Q: The target is an SRPBCC family protein from Alphaproteobacteria: MPQIIVSVPIGEKSTDLWREIGSFGSVGRWHPMLTRVESEGDHEGCTRVAETHDGKRQTERLIEFAPNERFYRYRMEATAMPIRNYVGEFRIEDAPDHSSRVVWSAHFDLVSDEASGATDAVKSFLKAGLDHLASTHPPPPA

The starting minibinder is: HSFLSEETKRRSMRTFDERGLERMDVRDRYYVAFEVAGRLIDEGLVPPPNFFVVAWELAQLAGAEQQRRRARRQ

A: All structures and binding effects here are computed predictions, untested by experiment.

Q: Should R27I+V53H be considered a gain-of-binding variant?

A: No, it is predicted to lose binding heavily. In the starting binder, Arg27 on helix 2 hydrogen-bonds to the target backbone at Gly28, Arg29, His31 and Leu34, while Val53 on helix 3 rests against target Asp120. The variant has no reliable docking position. Isoleucine's side chain cannot make those bonds, a plausible cause, though either change could contribute.

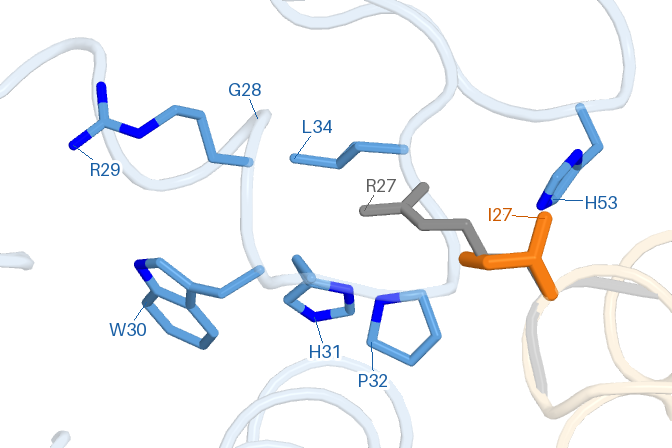
R27I overlaid on the earlier pose near target Gly28, Arg29, His31 and Leu34, with the old side chain gray, the new one orange and target residues blue. Throughout, dashed lines are the polar contacts of just the one model drawn; some don't hold up in repeat predictions, and the text doesn't count them.

Q: Which direction does affinity move with V26M+R27L?

A: Sharply downward, in the prediction. Binder Val26, on helix 2, normally touches target Pro32 and His132, but this design cannot be placed with confidence. Leucine probably forfeits arginine's backbone bonds, and methionine's share of the loss is unknown.

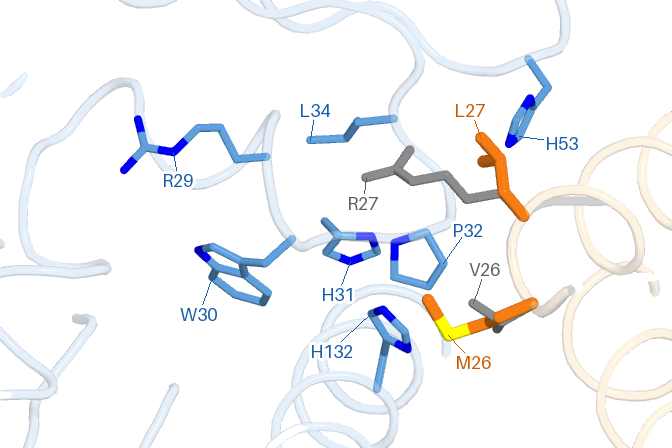
V26M+R27L overlaid on the earlier pose, near target His31, Pro32 and His132.

Q: Tell me whether R27L+Q60H binds better or worse than the incumbent, the best design so far.

A: Far worse, as modelled, and its placement is uncertain. Binder Gln60 on helix 3 only grazes target Asp131 to begin with, so removing the well-connected Arg27 looks like the costlier change.

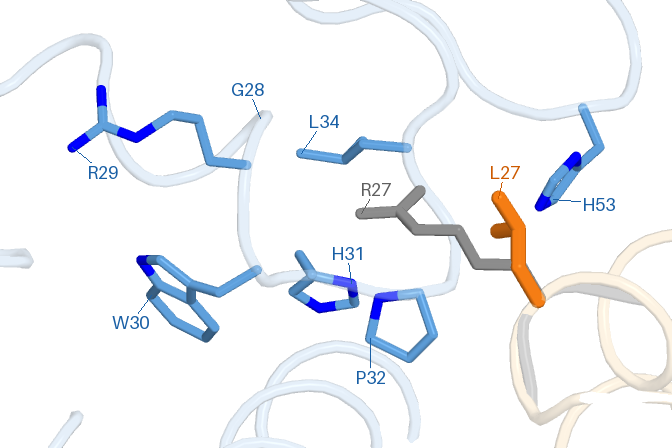
R27L overlaid on the earlier pose, beside target Gly28, Arg29, His31 and Leu34.

Q: How would you categorise Y30W: affinity-enhancing, affinity-reducing or affinity-neutral?

A: Affinity-reducing, by prediction. Binder Tyr30 on helix 2 lies against target Pro32, Met33 and Ala128, between a loop and a helix. Tryptophan's larger ring may fit that space poorly, although there is no dependable pose to show it.

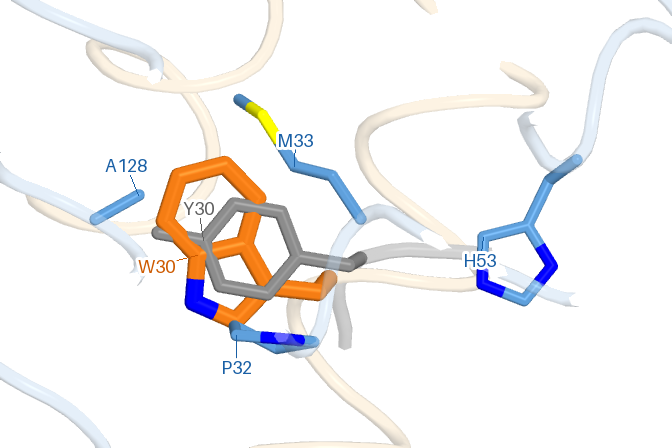
Y30W with target Pro32, Met33, His53 and Ala128.

Q: Does R27N+Y30W count as a gain in binding?

A: No, a large loss is expected, with no clear binding arrangement. Tryptophan alone costs less, which suggests that asparagine adds to the damage. It can form hydrogen bonds, but is probably too short to reach along the target backbone as arginine does.

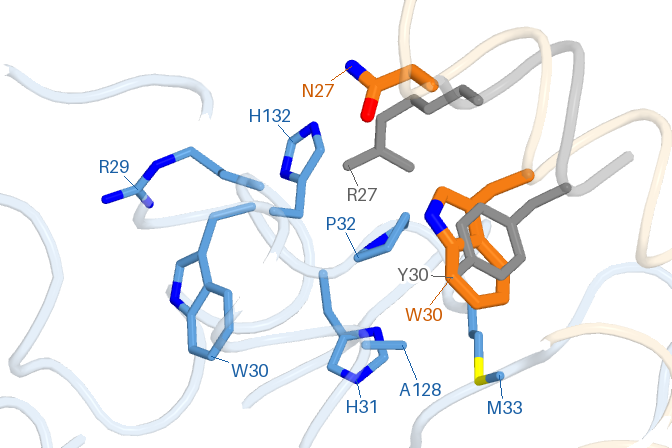
R27N+Y30W with target His31, Pro32, Met33 and Ala128.

Q: Which way does Y30F+F34Y move affinity?

A: Steeply downward, as computed. Binder Phe34 on helix 2 normally nestles against target Met33, Thr52, His53 and Asp54. This design removes a hydroxyl from one ring and adds one to the other. Its pose is unresolved, so the contacts cannot say which matters.

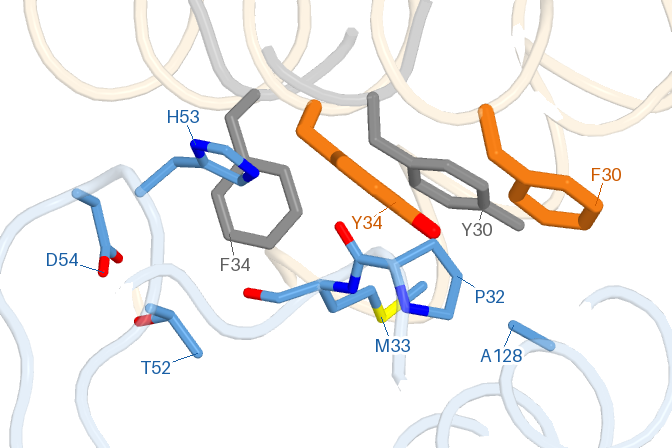
Y30F+F34Y among target Pro32, Met33, Thr52, His53 and Asp54.

Q: Does F34D+F52D leave binding better or worse than the incumbent's?

A: Much worse, in the prediction, with no trustworthy pose. Binder Phe52 on helix 3 touches target Ala121 and joins Phe34 in covering target Met33 and Thr52. Short, charged aspartates would remove that nonpolar cover and might be repelled by target Asp54.

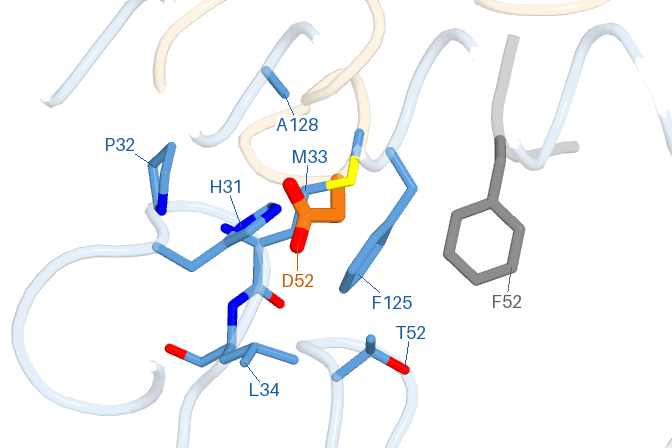
F52D overlaid on the earlier pose, near target Met33, Thr52 and Phe125.

Q: What category does V53A fall into?

A: Strongly affinity-enhancing, by prediction, and it replaces the starting design as the incumbent. Binder Ala53 touches target Asp120 just as valine does. The difference appears a turn away on helix 3, where binder Pro49 gains contact with target Pro82, Ala115 and Gly117. The smaller side chain seems to let the helix settle more snugly, so trimming one residue helps another to pack.

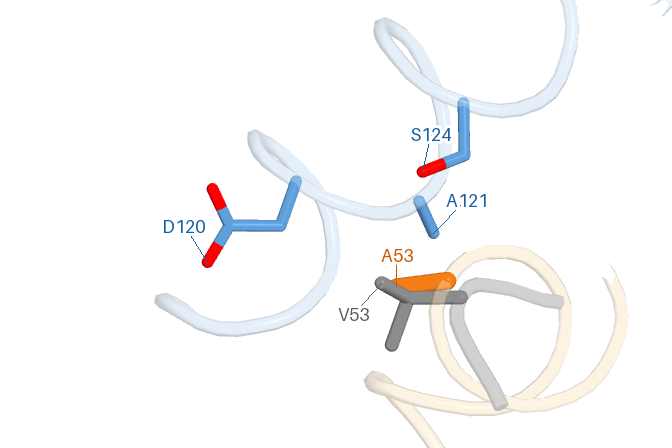
V53A with target Asp120, Ala121 and Ser124.

Q: Should adding Y31G+F52L be considered a gain?

A: Yes, it gains predicted binding, and both changes carry forward. On binder helix 2, Gly31 gives up most of tyrosine's contact with target His53. Binder Leu52 keeps target Ala121 and Phe125 but loses Thr52 and Met81, and binder Arg27 drops its bond to target Arg29. These thinner contacts do not explain the gain, and neither change can be credited alone.

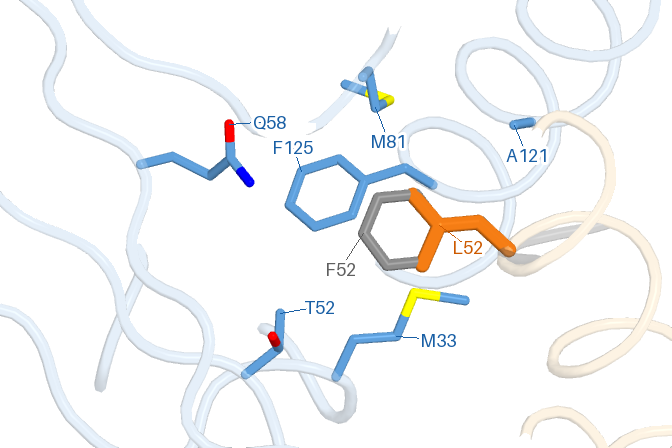
F52L with target Thr52, Met81, Ala121 and Phe125.

Q: Where does affinity go with F34L?

A: Far downward, as modelled. Binder Leu34 holds on to target Met33 but lets go of Thr52, His53 and Asp54. Binder Arg27 regains its bond to target Arg29, and binder Phe51 meets target Asp54, without making up the loss. Being nonpolar is apparently not enough here; this patch seems to need a broad, flat ring.

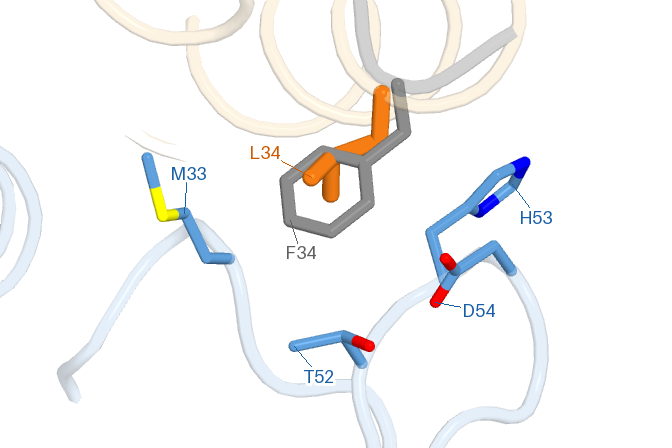
F34L with target Met33, Thr52, His53 and Asp54.

Q: Is V26D+Y30F better or worse than the incumbent?

A: Far worse in predicted binding. Binder Asp26 hydrogen-bonds to target His132 but leaves Pro32, while Phe30 keeps tyrosine's partners. Binder Arg27, Pro49 and Leu52 also lose their packing against target Pro32, Pro82 and Phe125, respectively. The new bond may not repay the cost of drawing a charge out of water, though the missing hydroxyl could matter too.

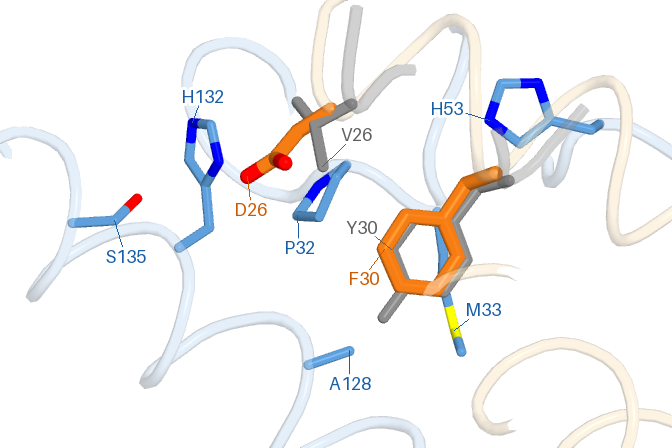
V26D+Y30F with target Pro32, Met33, Ala128 and His132.

Q: How would you categorise N50L+L52A?

A: About affinity-neutral, by prediction, so the incumbent stays. On binder helix 3, Asn50 only brushes target Gly117, whereas Leu50 lies against Gly117 and Asp120. Binder Ala52 keeps target Ala121 but no longer reaches Phe125. A gain and a loss may cancel, or both may be small.

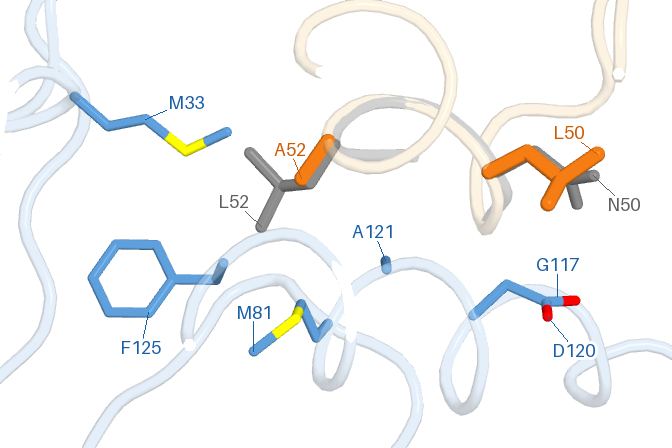
N50L+L52A with target Gly117, Asp120, Ala121 and Phe125.

Q: Is F3L+L52F a gain-of-binding variant?

A: No, computed binding is about equal, and neither change is kept. Binder Phe3, in a loop, skims target Asp120, while leucine finds no lasting partner. Restoring binder Phe52 adds contact with target Met33, Thr52 and Met81, and binder Asn50 settles against target Gly117. More contact does not automatically make a better design.

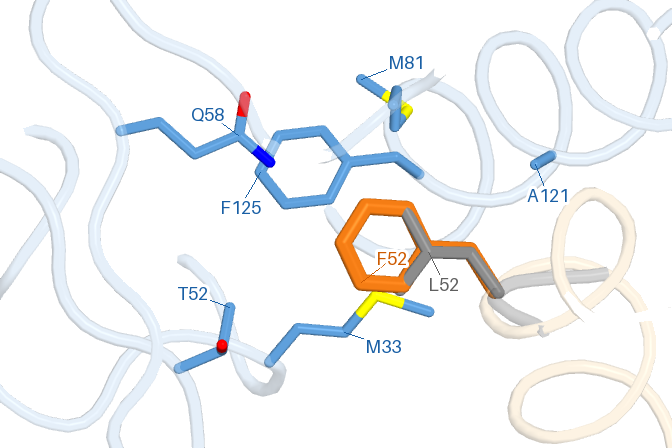
L52F with target Met33, Thr52, Met81, Ala121 and Phe125.

Q: Which direction does affinity take with R27V+Y30T?

A: Downward by a wide margin, in the prediction, and the binder finds no convincing position. These short, branched side chains presumably replace neither arginine's backbone bonds nor tyrosine's reach across target Pro32, Met33 and Ala128.

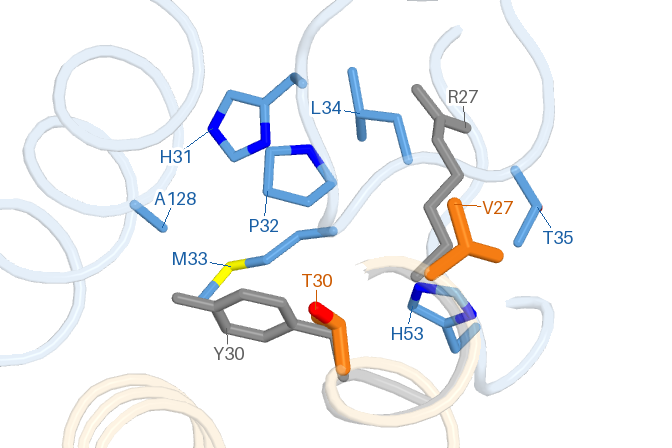
R27V+Y30T overlaid on the earlier pose, near target His31, Pro32, Met33 and Ala128.

Q: Tell me whether F34W+P49I binds better or worse than the incumbent.

A: Worse, as modelled. Binder Trp34 keeps phenylalanine's partners and adds a hydrogen bond to target Asp54, while binder Ile49 trades target Ala115 for Ala118. Binder Tyr30 gains target His53, but binder Leu52 and Ala53 lose target Phe125 and Asp120, respectively. Either bulkier residue might be nudging helix 3 out of place.

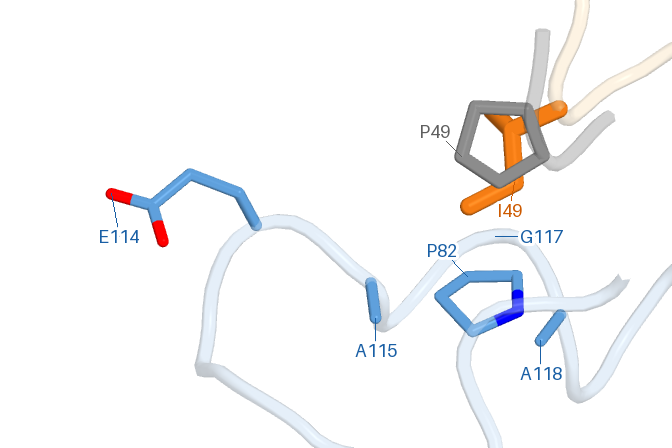
P49I with target Pro82, Ala115, Gly117 and Ala118.

Q: Which category fits R27K+F34L?

A: Strongly affinity-reducing, by prediction. Binder Lys27 still touches target Pro32 but makes none of arginine's backbone bonds, suggesting that a positive charge cannot stand in for the branched guanidinium group. Binder Leu34 misses target Thr52 and Asp54. F34L is already very costly alone, so lysine's share is uncertain.

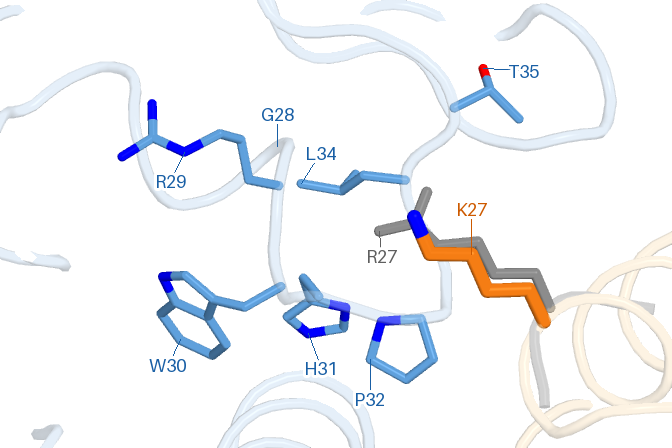
R27K with target Gly28, His31, Pro32 and Leu34.

Q: Should Y30F+F34E be considered a gain?

A: No, it is expected to lose much of its binding. Binder Phe30 preserves tyrosine's contacts. Binder Glu34 hydrogen-bonds to the backbone of target His53, but loses Thr52 and brings a negative charge close to Asp54. Repulsion and the missing ring probably outweigh that bond and the contacts gained elsewhere by binder Arg27 and Phe51.

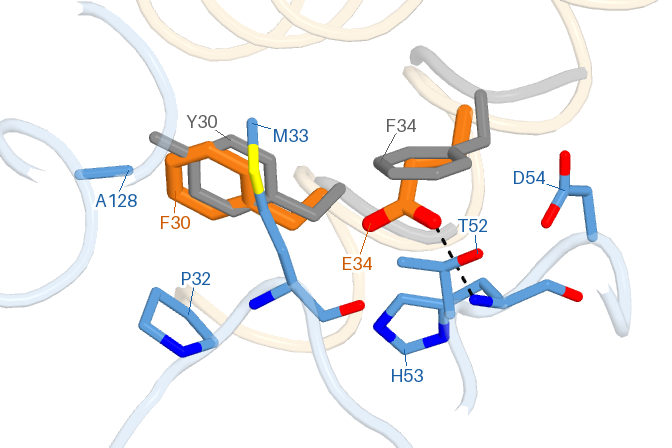
Y30F+F34E with target Pro32, Met33, Thr52, His53 and Asp54.

Q: Which way does affinity move with G31Y+F34K?

A: Sharply downward, as computed, with no reliable pose. Tyrosine is the starting residue at binder position 31, where it touches target His53, so suspicion falls more on lysine. A charge opposite to that of target Asp54 does not appear to make up for losing the ring.

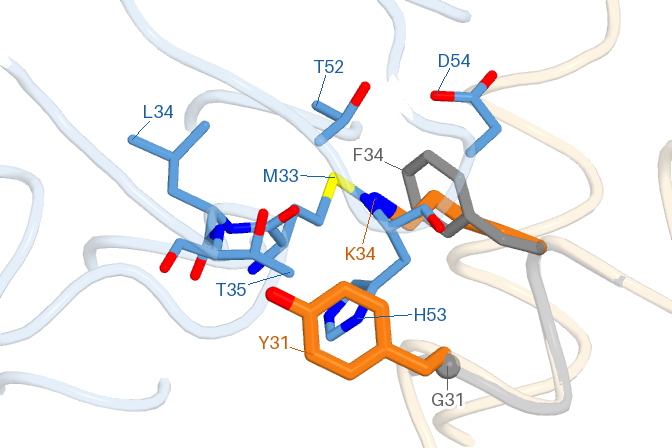
G31Y+F34K overlaid on the earlier pose, near target Met33, Thr52, His53 and Asp54.

Q: Does N50L+W56Y leave binding better or worse than the incumbent's?

A: Better, in the prediction, and it becomes the incumbent. On helix 3, binder Tyr56 keeps tryptophan's contacts with target Ser124, Lys127 and Ala128, and also touches and hydrogen-bonds to Asp131. A tyrosine hydroxyl is a natural donor for a carboxylate. Binder Leu50 again meets target Gly117 and Asp120. Both may help, but neither change is tested alone.

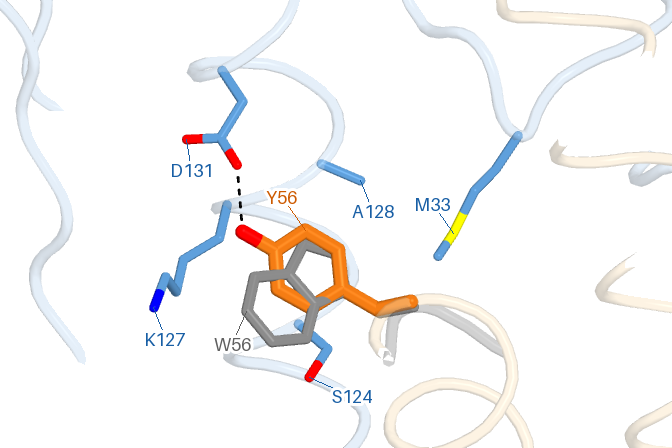
W56Y with target Ser124, Lys127, Ala128 and Asp131.

Q: Which design is best overall?

A: The one carrying Y31G+N50L+F52L+V53A+W56Y, which has a confidently modelled interface and is predicted to bind far better than the start: HSFLSEETKRRSMRTFDERGLERMDVRDRYGVAFEVAGRLIDEGLVPPPLFLAVAYELAQLAGAEQQRRRARRQ

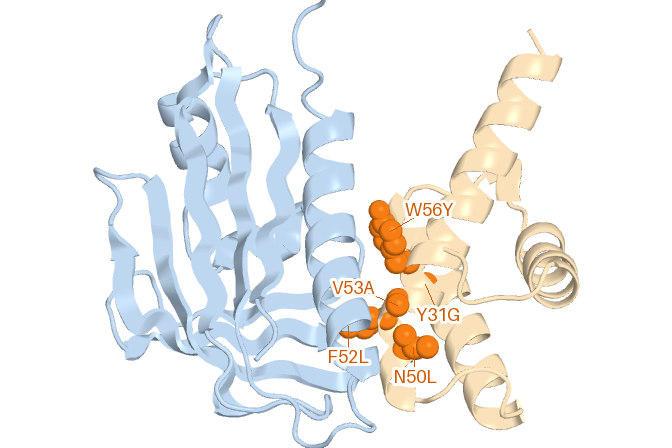
The final complex, with the target pale blue, the binder pale orange and side chains that differ from the start as orange spheres.

Q: What does this target want from a binder?

A: On binder helix 2, the predictions favor Arg27 to hydrogen-bond with the target backbone around Pro32, and Phe34 to cover target Met33, Thr52, His53 and Asp54. Beside them, they favor nonpolar Val26 against target Pro32 and His132, and Tyr30 across Pro32, Met33 and Ala128. Binder position 31 can do without a side chain, at least alongside Leu52.

On helix 3, the clearest preference is for small Ala53 facing target Asp120, which appears to bring binder Pro49 into contact. Leu50 and Tyr56 are favored as a pair, adding packing and a hydrogen bond to target Asp131. Binder position 52 seems to accept nonpolar residues of several sizes.

The predictions argue against tryptophan at binder position 30 and against leucine or a charge at 34. Every design that replaces Arg27 also fares far worse, although each carries a second change. They give no support to gaining a hydrogen bond at the expense of existing packing.